The starting design was a 126-residue nanobody that sat against helices and adjoining loops of its target, a TrpR-like protein (YerC/YecD) from the Bacteroidota/Chlorobiota group. All structures described here were modelled, and every effect on binding is a prediction drawn from them rather than a measurement.

Target sequence: MRKPAPRDIDNLYAAVLELGSIDDCRRFFRDLLTENEIAEFSERWKAARMLAGGSSYAEIARVTGLSSRTIARVGRWLKQGKGGYAMMLQKFARSPRSTP

Starting design: EVQLVESGGGLVQPGGSLRLSCAASGFTFDKHFMYWVRQAPGKGLEWVATIGFGNKEKYYVDSVKGRFTISRDNAKKSLYLQMNSLRAEDTAVYYCARASPNFDYDSSGHGYLAYRGQGTLVTVSS

Backbone model:
Amino acid sequence: MRKPAPRDIDNLYAAVLELGSIDDCRRFFRDLLTENEIAEFSERWKAARMLAGGSSYAEIARVTGLSSRTIARVGRWLKQGKGGYAMMLQKFARSPRSTP
Amino acid sequence: EVQLVESGGGLVQPGGSLRLSCAASGFTFDKHFMYWVRQAPGKGLEWVATIGFGNKEKYYVDSVKGRFTISRDNAKKSLYLQMNSLRAEDTAVYYCARASPNFDYDSSGHGYLAYRGQGTLVTVSS
């Protein structure tokens, strides 16, 4: 219930910035998050990709198991949020040598 | 069948402007984020700009911020890139792109932006 200090939130972000591989991410997020949280976050990220790629809410719900309310919220943040989903999507689009 | 056709490239002097267009067909254009990417001679693909479903959500690579403007006309199924204050390093083939919704981080299919047109060449030279 207690709000963390902004510095503690930034320390979490700093830790995330140190992850250098899928295995690093797997280890850190397995310790930090519950299995249900990892599943939920991965399906939200998939929904964001599917929404940007033209998939319907019905198809996304069928594929991800997310509620229509959750999908709508992902869509709202994709359109009107702080640009986090859009920024991450474009990182998979760029690179002279990358094939994400 | 998905088609993306770019146009508007050409030869221009440094400091000049060009407007690129992309005609889209074969898919529900207004339900897709759209992208401009470019490939300079001897280089890989570089992301340039992203636009969301309308004209509000726009994002740019740092090297073009303040100079390039992405826009779309959903009624005409068209994507645009207004390029001002062009520099020699902007010389590239420019592609209009659409994401594949089923890409995996380790898969084939030419990455996340597998759906691209033939490209239009922009040459910035004095």

Numbering runs sequentially along each chain rather than by an antibody scheme, and residues are the binder's unless marked as the target's. In CDR1, K31, H32 and F33 hydrogen-bonded to the backbone of target G54, G53 and A52, respectively. CDR2 lay against target A52, L78, K79, G83 and A86. Framework W47 and part of CDR3 covered the target helix spanning L89 to R94, and CDR3 also reached target I22 and R49.

The first design combined E57Q in CDR2 with Y112F in CDR3. E57 had rested on target K79, and Y112 on target L89, F92 and A93. Computed binding was about the same, so the parent sequence stayed. Q57 added hydrogen bonds to the backbone of target L78 and K79, without evident net benefit. F112 kept the tyrosine's contacts, suggesting that this nonpolar patch did not need the hydroxyl.

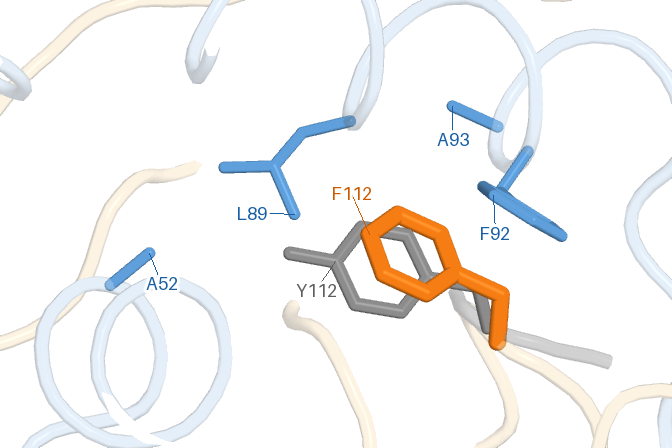
Y112F beside target L89, F92 and A93, with the old side chain gray, the new one orange and target residues blue. In every panel, a dashed line is a polar contact in that particular model; the text goes by what most predictions agree on, which may be fewer bonds.

F103D and G111K were then paired in CDR3. F103 had lain against target R49 and F92, whereas G111 had no stable contact. The variant was predicted to perform worse than the parent sequence and was dropped. It could not be placed reliably on the target, so contacts did not explain the loss.

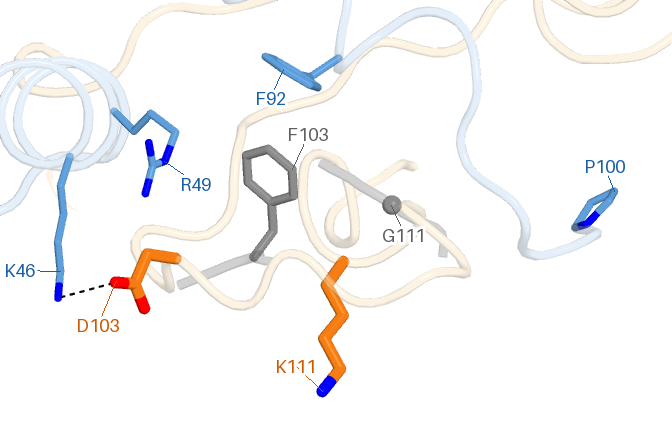
F103D and G111K with target K46, R49, F92 and P100.

The next design joined G111K to Y59P, replacing a CDR2 tyrosine that covered target G83 and A86. In modelled binding it was inferior to the parent sequence, and no dependable pose emerged. Proline may have distorted the backbone, although the recurrence of G111K also cast suspicion on a long, charged side chain at that position.

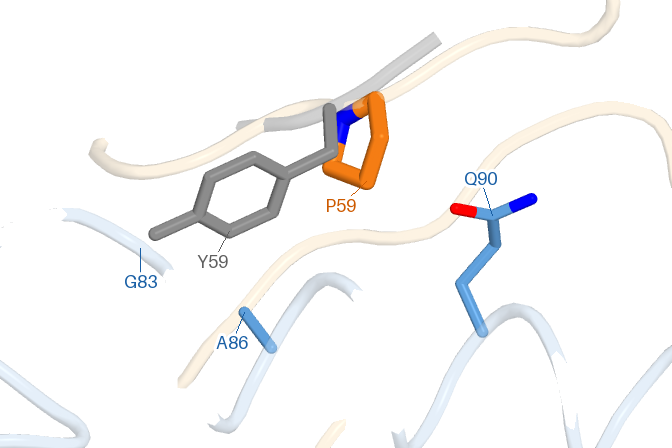
Y59P near target G83, A86 and Q90.

D106Y and H110W altered two CDR3 residues that had made no lasting contact with the target. The pair strengthened the predicted interaction, and this design became the parent sequence. In a shifted pose, Y106 met target P100 and W110 lay on target R94. P101 also gained target G53 and Y105 gained target R97, while Y112 left target F92. The large rings probably extended the interface toward the target's C-terminal tail, though neither swap was tested alone.

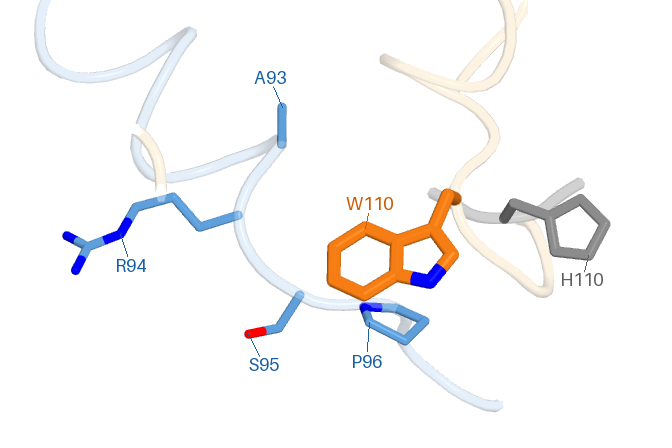
H110W beside target A93, R94, S95 and P96.

Another design carried F33W, Y59M and S107W. F33 had sat among target A52, L78, A86 and L89, Y59 had covered target G83 and A86, and S107 in CDR3 had grazed target R97. With these swaps in place, predicted binding fell sharply, and none was kept. The pose was uncertain, but tryptophan may have been too large for the hydrophobic site around F33.

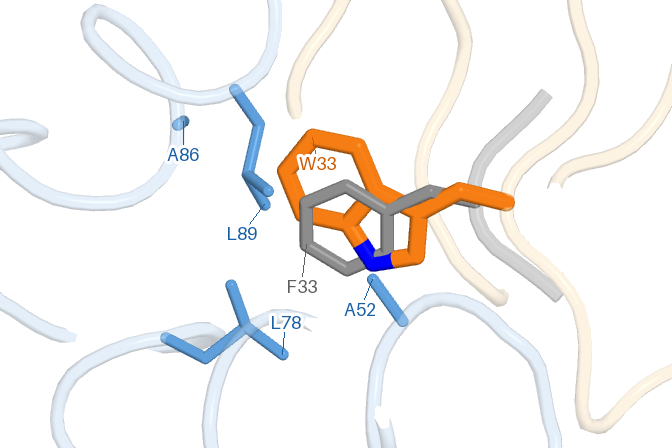
F33W among target A52, L78, A86 and L89.

Y59G and S107T removed the ring over target G83 and A86 and added a methyl group near target R97. The modelled interaction was roughly preserved, and the parent sequence was retained. G59 only brushed target Q90, and T107 still grazed target R97. Y35 and T50 gained target A93 and Q90, respectively, and E57 moved from target K79 to A86, while Y112 lost target L89 and L113 lost target A93. This redistribution may have compensated for the missing ring.

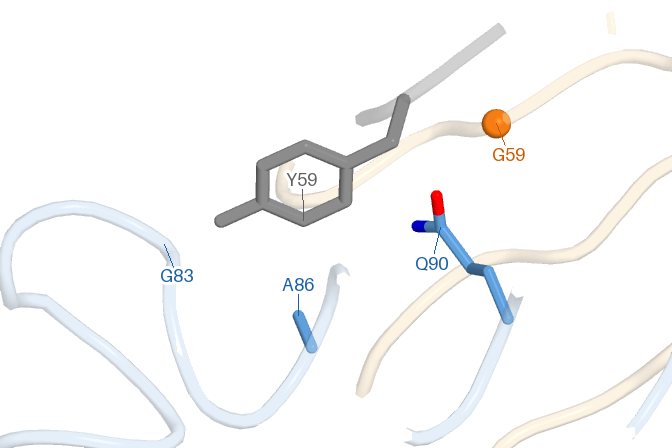
Y59G with target G83, A86 and Q90.

Y106G, W110H and Y112F changed three CDR3 aromatics, which had touched target P100, target R94, and target L89 and A93, respectively. Much weaker binding was computed, with no trustworthy pose, and the design was set aside. Since Y112F had been tolerated earlier, shrinking the side chains at 106 and 110 seemed the likelier cause.

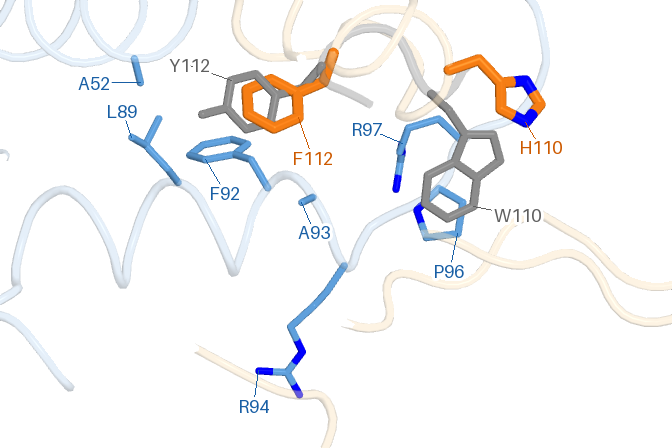
Y112F and W110H near target L89, F92, A93 and R94.

W110H was next combined with Y105F. W110 had rested on target R94, and Y105 on target I22, F92 and R97. This variant was predicted to perform worse than the parent sequence, which remained in place. The pose shifted, leaving F105 on target I22 alone and H110 skimming target R97 and T99. Y35 and W47 gained target A93, and L45 gained target P96, apparently without making up the difference. Either the tyrosine hydroxyl or the broad tryptophan ring, which is well suited to lying against arginine, may have mattered.

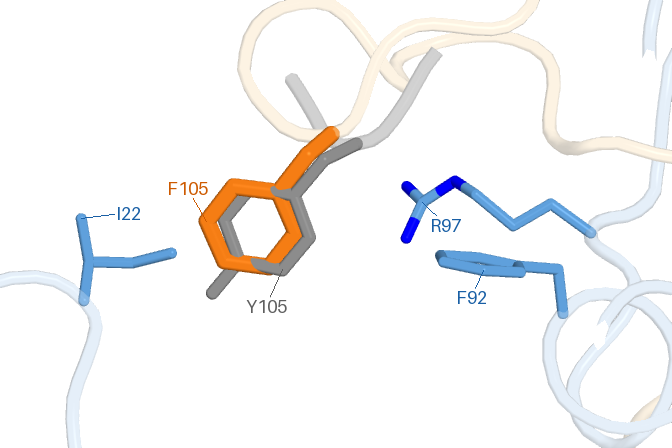
Y105F beside target I22, F92 and R97.

K31A in CDR1 came with D104Y in CDR3. K31 had shared a backbone hydrogen bond with target G54, and D104 had lightly touched target R49 and F92. The design was predicted to be far inferior to the parent sequence, and its pose was unresolved. The old contacts did not explain this, since alanine can form the same backbone bond and D104 had been peripheral.

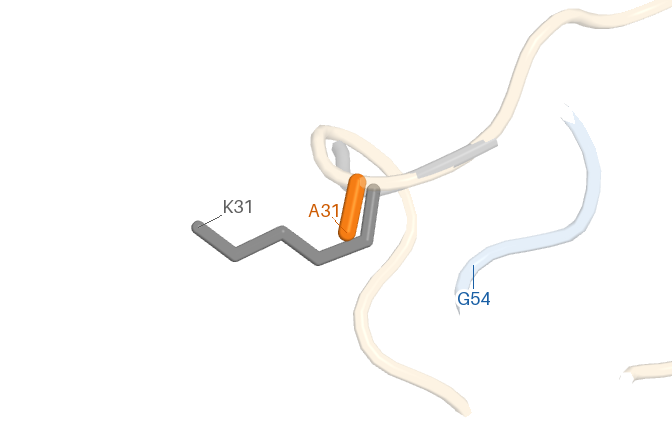
K31A next to target G54.

A99N, Y105D and L113F were made together in CDR3. A99 had grazed target G53, Y105 had spanned target I22, F92 and R97, and L113 had leaned on target A93. The swaps greatly weakened the modelled interaction and were discarded. No reliable pose was found, but a short, charged aspartate would plausibly be a poor replacement for a ring on a partly hydrophobic patch.

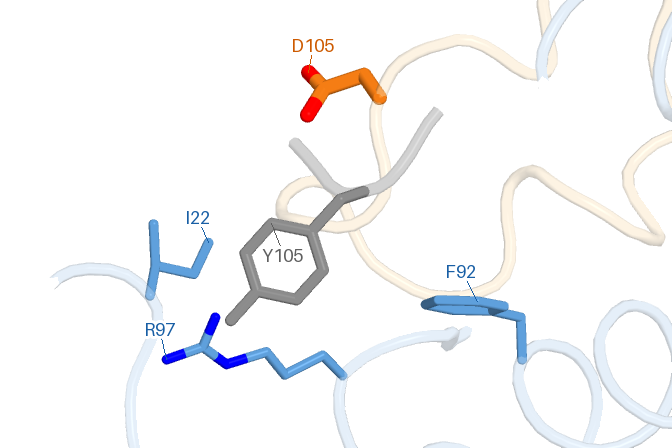
Y105D with target I22, F92 and R97.

F53R replaced a CDR2 ring that lay on target A52 and K79, and P101Q replaced a CDR3 proline that touched target G53. With both in place, expected binding fell steeply, and the parent sequence stood. The variant's placement was doubtful. Arginine may have been unwelcome beside the positive charge of target K79, or losing proline may have loosened CDR3.

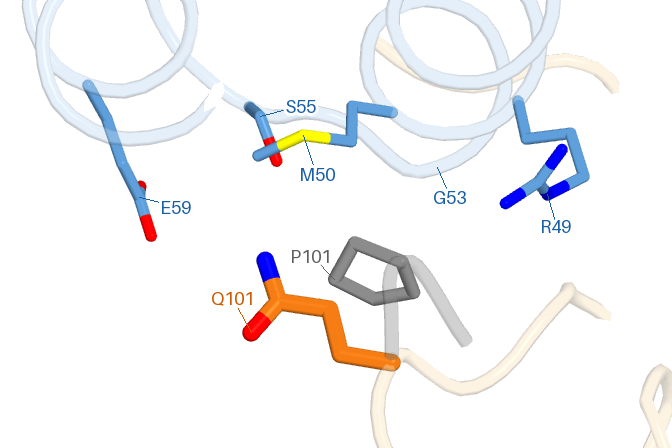
P101Q, with the variant laid onto the parent's pose, near target R49, M50, G53 and S55.

In CDR1, F33M was paired with Y35K. F33 had nestled among target A52, L78, A86 and L89, while Y35 had just reached target L89 and Q90. The predicted interaction was much weakened, no credible pose was obtained, and neither swap was retained. Methionine may have filled the site less well than a flat ring, and lysine may have brought charge too near a hydrophobic surface.

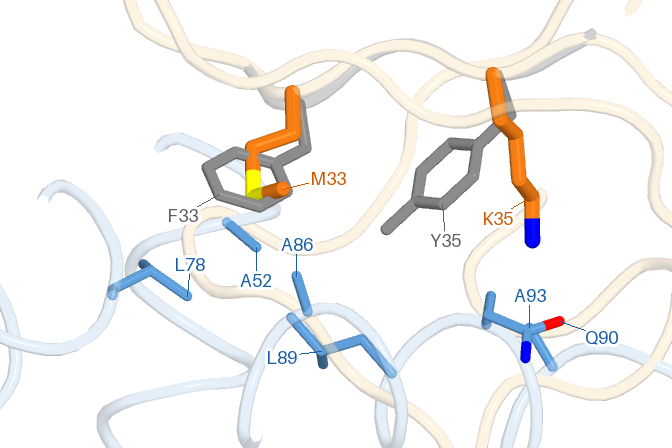
F33M and Y35K, overlaid on the parent's pose, with target A52, L78, L89 and Q90.

E57Q and Y112F returned, now with G111A. E57 had touched target K79, Y112 had touched target L89 and A93, and G111 had lacked a steady partner. Tighter binding was computed, and this design became the parent sequence. Q57 hydrogen-bonded to the backbone of target L78 and K79, its amide offering a donor that glutamate lacks. A111 and F112 both met target A93, which L113 released. Because the other two swaps had been neutral together, the added methyl at 111 was a plausible contributor, but that earlier comparison involved a different parent.

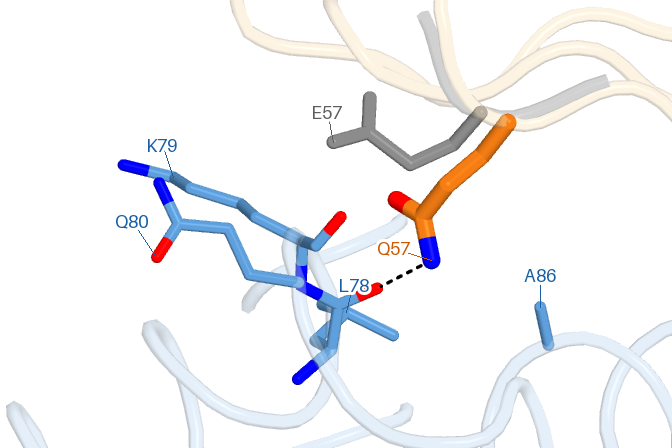
E57Q beside target L78, K79, Q80 and A86.

Q57R and Y105N followed. Q57 had bonded to the backbone of target L78 and K79, and Y105 had covered target I22, F92 and R97, with its backbone bonded to that arginine. The variant was predicted to perform far worse than the parent sequence and was rejected. R57 bonded to the backbone of target K79, Q80 and G81, while N105 bonded to target W45 and R49 and touched target F92. Y106 gained target I22, and F103 lost target F92. The new hydrogen bonds apparently could not replace the earlier arrangement of aromatic contacts.

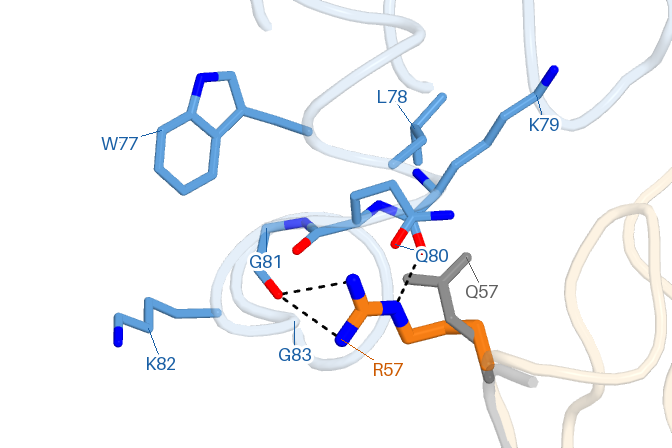
Q57R near target L78, K79, Q80 and G81.

A99I and F103E were introduced together in CDR3. A99 had by now settled on target A52, and F103 had lain on target R49 and F92, with a backbone bond to the arginine. In predicted binding the design was superior to the parent sequence and replaced it. I99 covered target A52 and G53, whereas E103 only grazed target R49. F112 gained target R49 and F92, and L113 regained target A93. Isoleucine probably filled spare room while F112 took over the surface vacated by F103, although the two swaps' effects could not be separated.

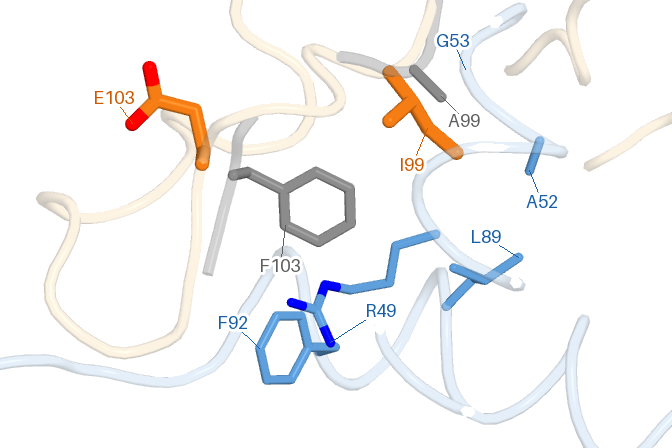
A99I and F103E with target R49, A52, G53 and F92.

H32A, F53M and S107E involved all three CDRs. H32 had bonded to the backbone of target G53 and touched target G54, F53 had covered target L51, A52, L78 and K79, and the S107 backbone had bonded to target R97. The swaps greatly weakened the predicted interaction and were not kept. In a shifted pose, A32 made only glancing contacts, M53 held just target L78 and K79, and E107 had no steady partner. K31 also lost its bond to target G54, suggesting that the grip on this turn of the target had loosened.

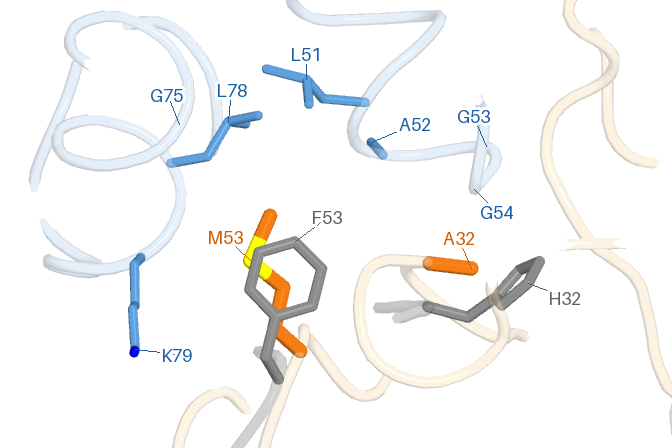
F53M and H32A near target L51, A52, G53, G54, L78 and K79.

H32Y was combined with Y106G. H32 had hydrogen-bonded to the backbone of target G53, and Y106, in this parent, to target R26. With these swaps in place, modelled binding fell far below that of the parent sequence. Y32 still lay on target G53 and G54 but lacked the hydrogen bond, and G106 made no stable contact. Y105 moved from target I22 and R97 to R49, and W110 from target R94 to P96. Both the missing bonds and the rearranged CDR3 could have contributed.

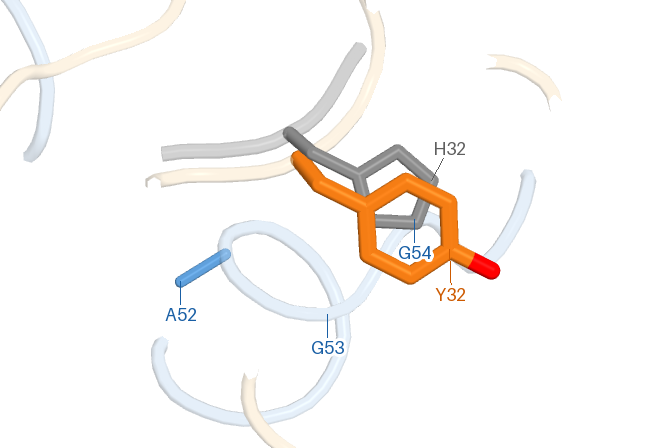
H32Y beside target A52, G53 and G54.

The best design overall therefore carried E57Q, A99I, F103E, D106Y, H110W, G111A and Y112F. It was predicted to bind far better than the starting design, with moderate confidence in the modelled interface.

Final design: EVQLVESGGGLVQPGGSLRLSCAASGFTFDKHFMYWVRQAPGKGLEWVATIGFGNKQKYYVDSVKGRFTISRDNAKKSLYLQMNSLRAEDTAVYYCARISPNEDYYSSGWAFLAYRGQGTLVTVSS

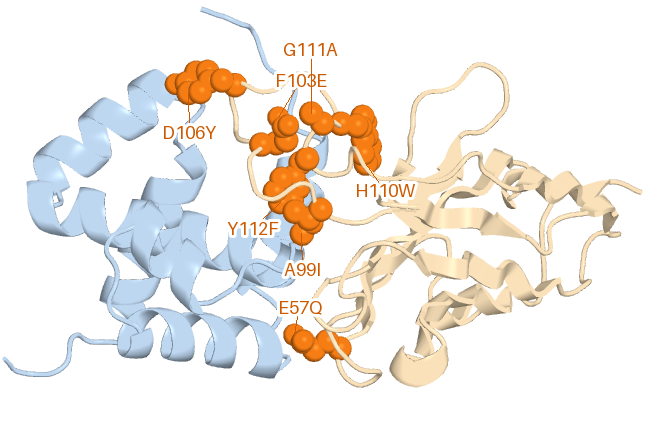
The whole final complex, with the target pale blue, the binder pale orange and side chains that differ from the start as orange spheres.

Taken together, the predictions favored a binder that held the target's A52 to G54 turn through the backbones of residues 31 and 33 and a hydrogen-bonding histidine at 32. Around that anchor they favored phenylalanines at 33 and 53, isoleucine at 99 and proline at 101, with glutamine at 57 reaching the backbone of target L78. The target's L89 to R94 helix was best covered by aromatic and nonpolar side chains, namely W47, W110, F112 and L113, with a small alanine at 111. Tyrosines were preferred at 105, over target I22, F92 and R97, and at 106, near target R26, while the CDR3 backbone bonded to target R97.

The rings at 59 and 103 appeared replaceable in some settings. The predictions went against designs with proline at 59, lysine at 111, arginine at 53 or 57, smaller residues at 105, 106 or 110, or any tested replacement of H32 or F33. Because swaps always came in groups, these preferences remain inferences, but they favored keeping the aromatic contacts and backbone anchors over trading them for additional polar contacts.